# Mutating a nanobody against an EfeO-type cupredoxin-like protein

The target is an EfeO-type cupredoxin-like domain-containing protein.

Target sequence: MSIFSKNQTKKVVVNADNHGYKPDTVTFKVGKPAQLKFIPSDNMGCMNEVVSRDLNFDEKLDGKKDVTIDIPTDKPGTYNYACGMDMFHGKVVVK

Starting nanobody sequence: QVQLVESGGGLVQAGGSLRLSCAASGYTDSIYKVGWFRQAPGKEREGVAAMRTDDGATLYADSVKGRFTISRDKGKNTVYLQMDSLKPEDTATYYCAASLRDSSRIGSLQWGQGTQVTVSS

Co-folded model of the target and the binder:
Amino acid sequence: MSIFSKNQTKKVVVNADNHGYKPDTVTFKVGKPAQLKFIPSDNMGCMNEVVSRDLNFDEKLDGKKDVTIDIPTDKPGTYNYACGMDMFHGKVVVK
Amino acid sequence: QVQLVESGGGLVQAGGSLRLSCAASGYTDSIYKVGWFRQAPGKEREGVAAMRTDDGATLYADSVKGRFTISRDKGKNTVYLQMDSLKPEDTATYYCAASLRDSSRIGSLQWGQGTQVTVSS
Repeated sequence: MSIFSKNQTKKVVVNADNHGYKPDTVTFKVGKPAQLKFIPSDNMGCMNEVVSRDLNFDEKLDGKKDVTIDIPTDKPGTYNYACGMDMFHGKVVVK
Repeated sequence: QVQLVESGGGLVQAGGSLRLSCAASGYTDSIYKVGWFRQAPGKEREGVAAMRTDDGATLYADSVKGRFTISRDKGKNTVYLQMDSLKPEDTATYYCAASLRDSSRIGSLQWGQGTQVTVSS
């Protein structure tokens, strides 16, 4: 058996049914490895870019099957992300 | 390097219509996405409509779908927001915003100064 902890991977569909991020909030356990996976939809419009100052990422989604981001979980808190036009928002909760 | 100036706001009765304009100047070929935001007193600014300039794809807030339409006249460097079936809750200052292709920072939108829209009952 591997000595590695299993990753917490949470999926977010981008602009599913034209309603922003689904789910718009994901929760990870503090101190456990975590990954956030963005899954593009066919019609992302202006949500083709996802950005977070809190989590220090800026990812383009065009032409990709998905984009996976490692999430730091050493500090409890709520960390925000949004699309590139800051029109739709999501949250990562670490607790 | 891009300046945005909104116009077309005003006072209108509920059920009425307004068309806002956003004139862009400067390095307008650098504009990648353009959109409209609004802010009512005491509330956070919210996105209303946005458009990608490369393919014209649009995105609308749920609260305005079917009532508001974003459009663009590339020849005039002008972006419009057609607002139909206006409700008192649409009352706000409306801002034009642009994202530039060469921006390396999240939240580096270029903003206009805003135009007031007031919808009376």

All structures and outcomes here come from computed predictions of the interface, not from binding measurements.

## K33Y

K33Y, in the nanobody's CDR1 (numbered sequentially along the chain), makes the modelled interaction stronger. The lysine lies against target C46 and M85 and hydrogen-bonds to N48 and the C46 backbone. Tyrosine gives up the backbone bond but keeps the other contacts, adding packing against target G84 and a hydrogen bond to E49. Its broad ring and polar tip probably suit this partly hydrophobic patch, outweighing some lost packing by binder A50, R52 and L59. This design becomes the template for further mutations.

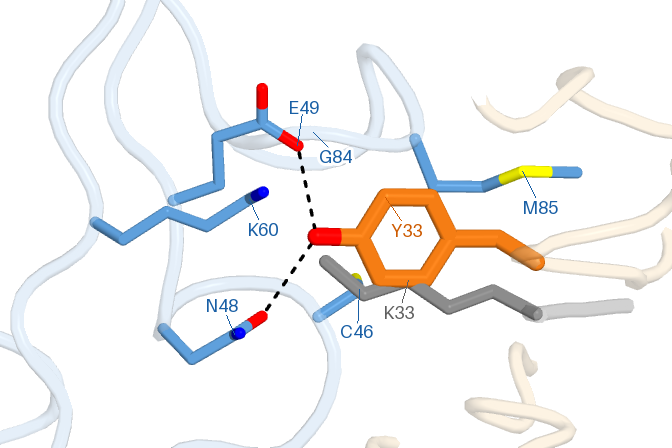
K33Y beside target C46, N48, E49, G84 and M85, with the old side chain in gray, the new one in orange and target residues in blue. Throughout, dashed lines are the polar contacts of just the one model drawn; the text goes by what most predictions agree on, which may be fewer bonds.

## G35T

G35T in CDR1 is expected to hurt badly. The glycine only grazes target M85, and with threonine the nanobody cannot be placed reliably on the target. There may be no room for a branched side chain here, so the template is unchanged.

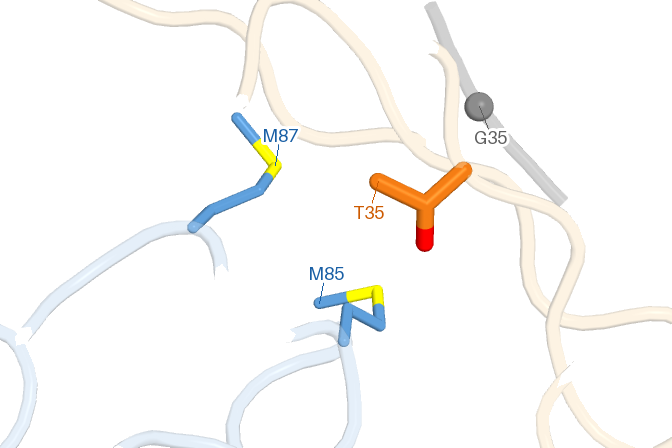
G35T with target M85 and M87.

## Y33S

With Y33S, the modelled interaction gets much weaker. Tyrosine's packing against target C46, G84 and M85 disappears, along with its hydrogen bonds to N48 and E49. Serine bonds to the M85 backbone instead, and the nanobody sits differently, suggesting that the ring helps set its orientation. Y33 stays.

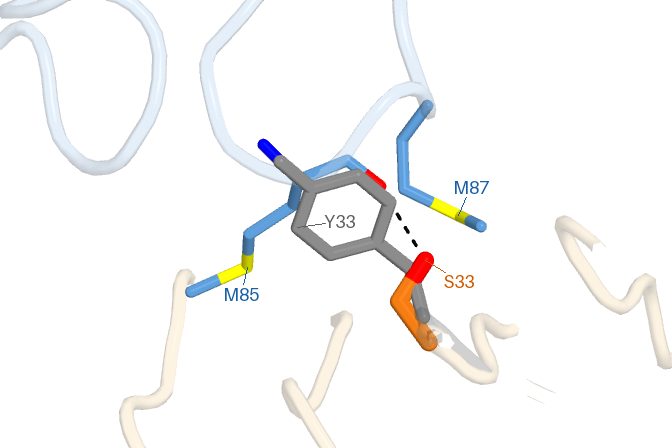
Y33S near target M85 and M87, with the old binder laid onto the new pose.

## Y33D

Y33D weakens the predicted interaction. Aspartate still touches target C46 and M85 but loses G84 and the hydrogen bonds to N48 and E49. It is shorter than tyrosine, and its negative charge may be unwelcome near E49. New contacts from binder A50 to target C46 and from binder I106 to target N56 do not compensate, and the mutation is dropped.

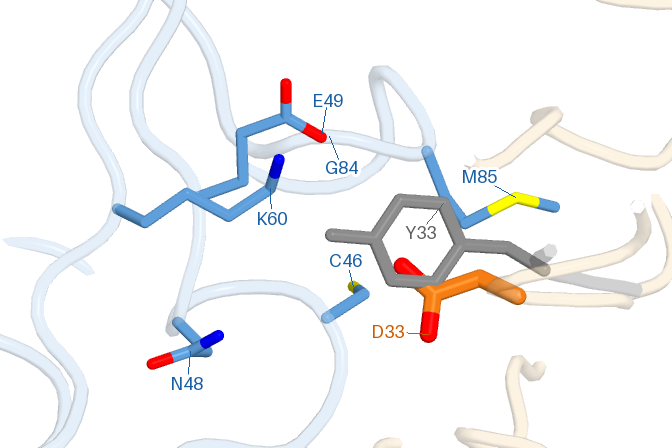
Y33D among target C46, N48, E49, G84 and M85.

## Y32S/A50S

Together, Y32S/A50S are expected to help. In CDR1, Y32 rests against target K60, whereas serine has no lasting contact. In CDR2, A50 packs against target M85, whereas serine lightly brushes C46, M85 and M87.

The gains appear elsewhere: binder R52 now meets target G45, and binder S99 hydrogen-bonds to the backbone of target G84, although binder Y33 loses its bond to target N48. The interface may be settling into a better fit, but neither mutation can be credited alone. Both enter the template.

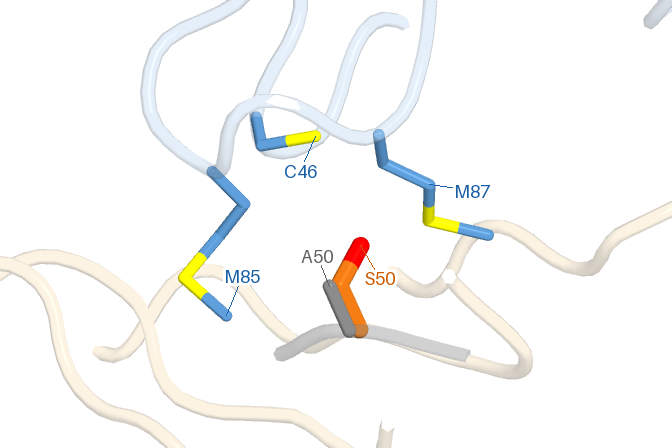
A50S with target C46, M85 and M87.

## R105L/I106Q

R105L/I106Q in CDR3 leaves the modelled interaction about the same. R105 skims target V51, R53 and N56, while leucine packs against N56 and D58. I106 has no stable partner in this template, and glutamine only grazes target V51, S52, R53 and N80. These contacts seem to offer little net benefit, and neither mutation is kept.

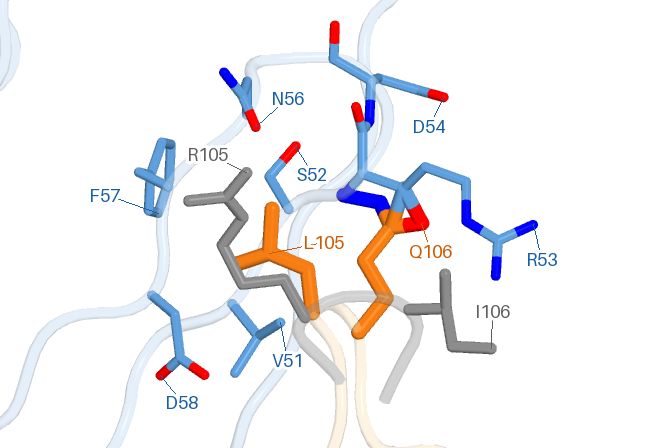
R105L/I106Q beside target V51, S52, R53, N56 and D58.

## G35Y/I106Q

The prediction for G35Y/I106Q is a far weaker interaction. In the template, G35 sits just at the edge of target M85 and I106 holds no steady contact; the mutant has no dependable placement. Since I106Q was tolerated alongside R105L, the bulky ring at binder position 35 is the likelier cause. The template stands.

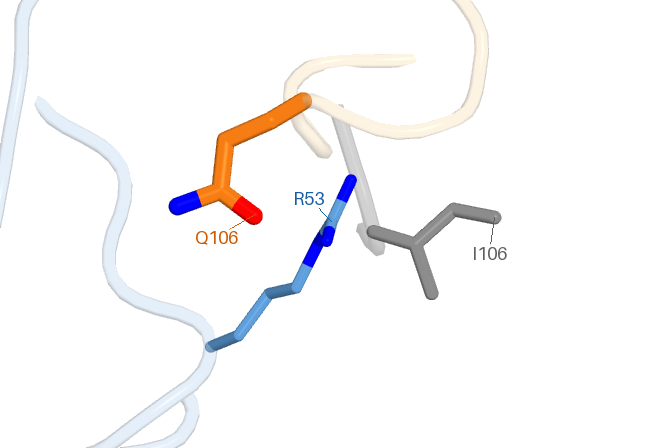
I106Q near target R53, with the variant laid onto the earlier design's pose.

## G35I/L59I

G35I/L59I sharply weakens the modelled interaction. Binder L59, in CDR2, nestles against target M44, G45, M47 and F88, while binder G35 scarcely reaches M85. The mutant complex is too uncertain to read contacts from. Isoleucine could crowd position 35, fit poorly at 59 because it branches nearer the backbone than leucine, or both. The pair is discarded.

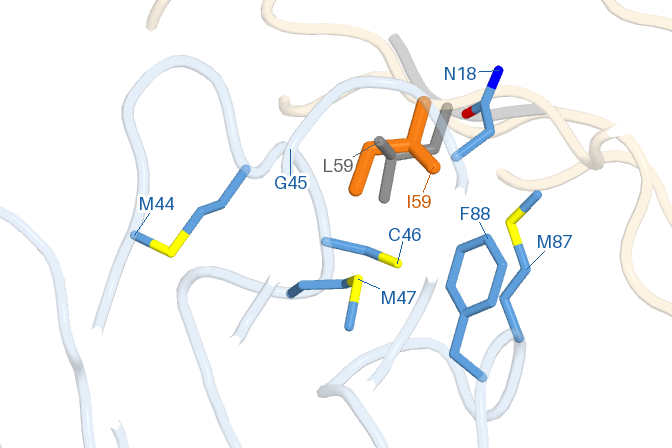
L59I with target M44, G45, M47 and F88.

## Y33I/S99R

Y33I/S99R is expected to hurt. Isoleucine retains tyrosine's packing with target C46 and M85 but not with E49 or G84. In CDR3, arginine trades serine's hydrogen bond to the target G84 backbone for packing on G84 and salt bridges to E49 and D58. Binder S50 and I106 also gain contacts, with target C46 and N56 respectively.

Salt bridges carry a cost in stripping water from charged groups, which may be why they fail to offset the lost ring and backbone bond. The template keeps Y33 and S99.

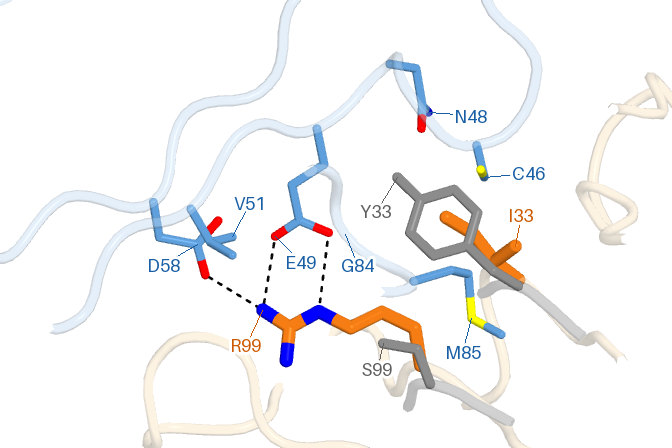
Y33I/S99R among target C46, E49, D58, G84 and M85.

## S50R/S99R

With S50R/S99R, predicted binding falls steeply. The template's S50 lies lightly against target C46, M85 and M87, and its S99 bonds to the target G84 backbone. No credible arrangement emerges with the arginines. A long, charged side chain plausibly fits badly in the sulfur-rich patch facing position 50, though the pair does not isolate that effect. Both serines remain.

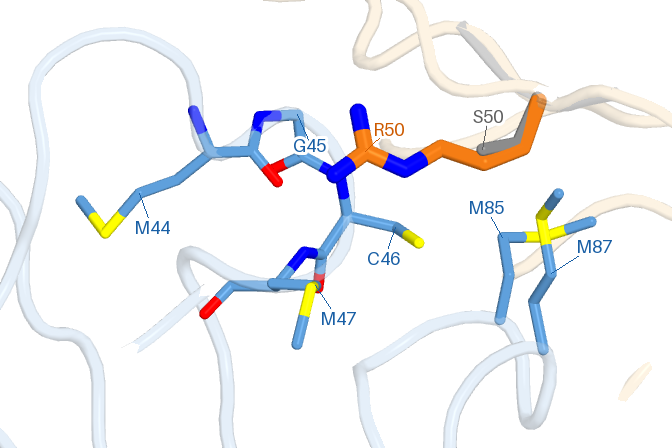
S50R near target C46, M85 and M87, with the variant laid onto the earlier design's pose.

## L59F

L59F makes the modelled interaction much weaker. Leucine fits against target M44, G45, M47 and F88, but phenylalanine leaves the nanobody without a trustworthy pose. Hydrophobicity alone is apparently not enough, as the larger, flat ring may not match this surface. L59 is retained.

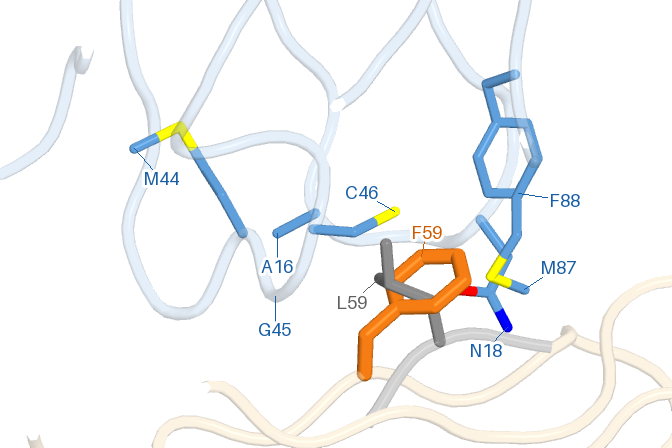
L59F with target M44, G45, C46, M87 and F88.

## S50P/L59Q

A large loss is predicted for S50P/L59Q. Proline packs more closely than serine against target C46, M85 and M87. Glutamine keeps leucine's contact with target F88 and hydrogen-bonds to N15, but lets go of M44, G45 and M47.

Binder Y33 regains its bond to target N48 and binder F37 reaches M87, while binder R52 loses target G45. Weaker coverage of the target's M44–M47 stretch may be responsible, as may proline's constraint on the backbone. Neither mutation is carried forward.

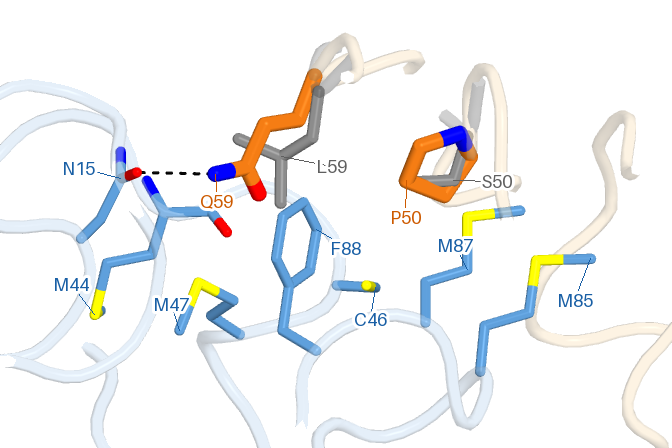
S50P/L59Q beside target N15, C46, M85, M87 and F88.

## G35A/R105Q

G35A/R105Q is expected to hurt greatly. Alanine turns glycine's glancing contact with target M85 into packing, and glutamine, like the arginine before it, only skims target V51 and R53. Meanwhile binder Y33 gains target G45 but loses G84, and binder S99 loses its bond to the G84 backbone. Even a methyl group at position 35 may unseat this target loop, although R105Q could contribute. The template is unchanged.

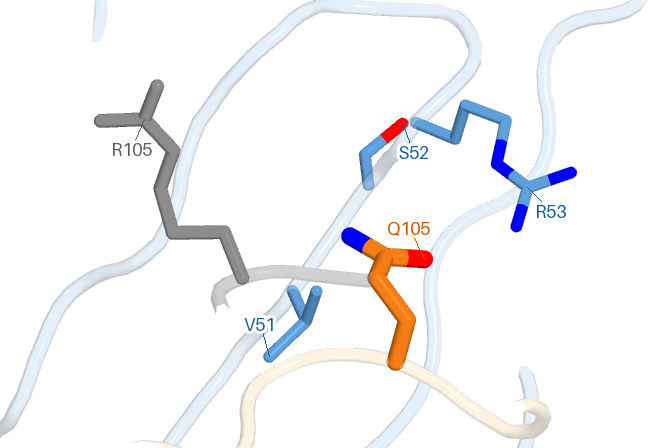
R105Q near target V51, S52 and R53, with the old binder laid onto the new pose.

## Y33H/I106L

The modelled interaction gets far weaker with Y33H/I106L. Histidine keeps contact with target C46 and M85 and hydrogen-bonds to N48, but lacks tyrosine's reach to E49 and G84. Leucine, unlike the unengaged I106, touches target V51 and bonds through its backbone to R53. Binder S99 again loses its bond to target G84, hinting that this loop matters more than the new contacts. The pair is set aside.

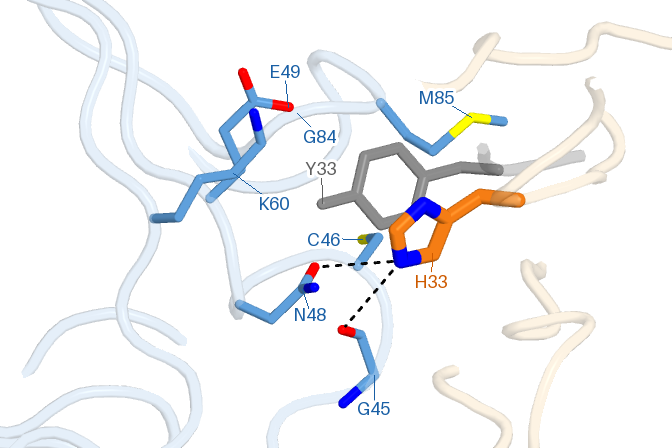
Y33H among target C46, N48, E49, G84 and M85.

## L59G

L59G greatly weakens predicted binding. Leucine's packing with target M44, G45, M47 and F88 shrinks to a faint touch on F88, and binder K65 loses its hydrogen bond to the target N18 backbone. Binder Y33 gains target G45 and N48, and binder F37 gains M87, but these apparently cannot replace the missing side chain. The template keeps leucine.

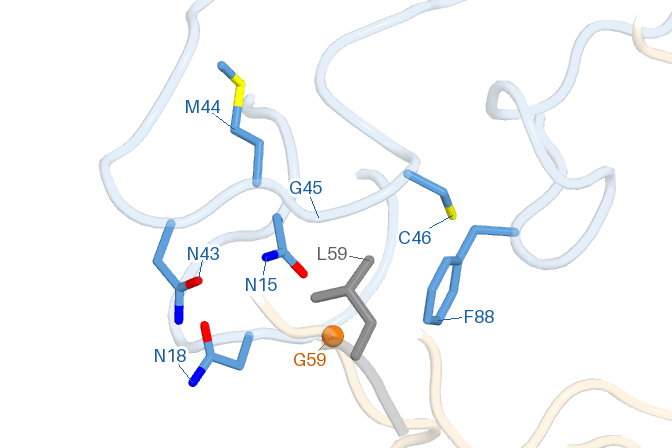
L59G with target N18, M44, G45 and F88.

## R52Q/L59K

R52Q/L59K in CDR2 is expected to do severe harm. Binder R52 lies against target G45 and N48 and forms a salt bridge with target D62, whereas glutamine merely brushes D86. Lysine leaves leucine's largely hydrophobic patch and also meets target D86. The nanobody shifts, bringing its F37 and S50 against target M87. Losing the charge pair and the nonpolar packing together probably explains the result, and the design is not kept.

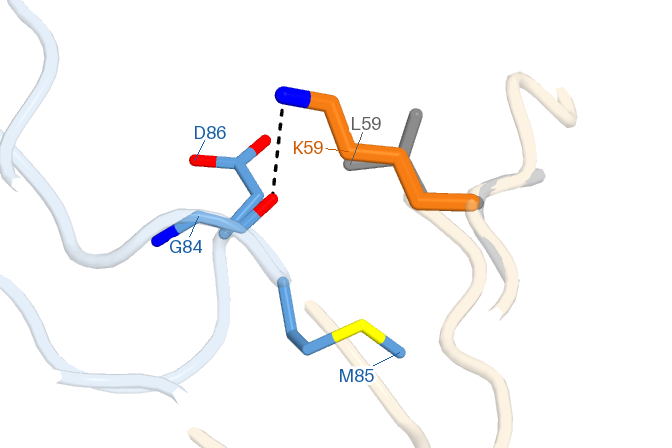
L59K near target G84, M85 and D86, with the old binder laid onto the new pose.

## Y32S/K33Y/A50S

The best design overall carries Y32S/K33Y/A50S. Its modelled interaction is much stronger than that of the starting nanobody, though confidence in the predicted interface is only moderate.

Final sequence: QVQLVESGGGLVQAGGSLRLSCAASGYTDSISYVGWFRQAPGKEREGVASMRTDDGATLYADSVKGRFTISRDKGKNTVYLQMDSLKPEDTATYYCAASLRDSSRIGSLQWGQGTQVTVSS

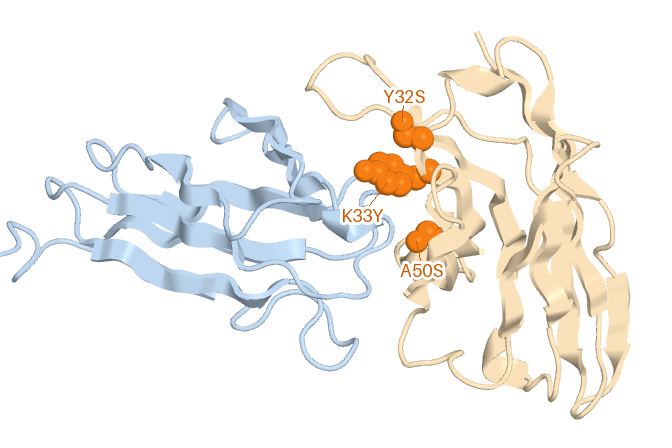
The whole final complex, with the target in pale blue, the binder in pale orange and the Y32S/K33Y/A50S side chains as orange spheres.

## What this target wants from a binder

The predictions favor a nanobody that covers both the target's M44–E49 segment and its G84–F88 loop. At binder position 33 they prefer tyrosine, which spans these regions, over lysine, serine or aspartate. At position 59 they prefer a medium-sized aliphatic side chain, leucine, with both glycine and phenylalanine faring far worse.

Small residues are favored nearby: glycine at binder position 35, serines at 32 and 50 as a pair, and serine at 99 to bond with the target G84 backbone. Binder R52 supplies a positive charge opposite target D62, though it is never changed alone. In the framework, F37 packs against target M85 and D86, and binder D62 and K65 hydrogen-bond to target H19 and N18, while CDR3's L109 touches target M85. These positions are untested.

The predictions argue against adding any of the tried side chains at 35, replacing L59, or pairing arginines at 50 and 99. Extra contacts from binder positions 105 and 106 bring no evident benefit, and new salt bridges or hydrogen bonds are not expected to help when they come at the cost of the central packing.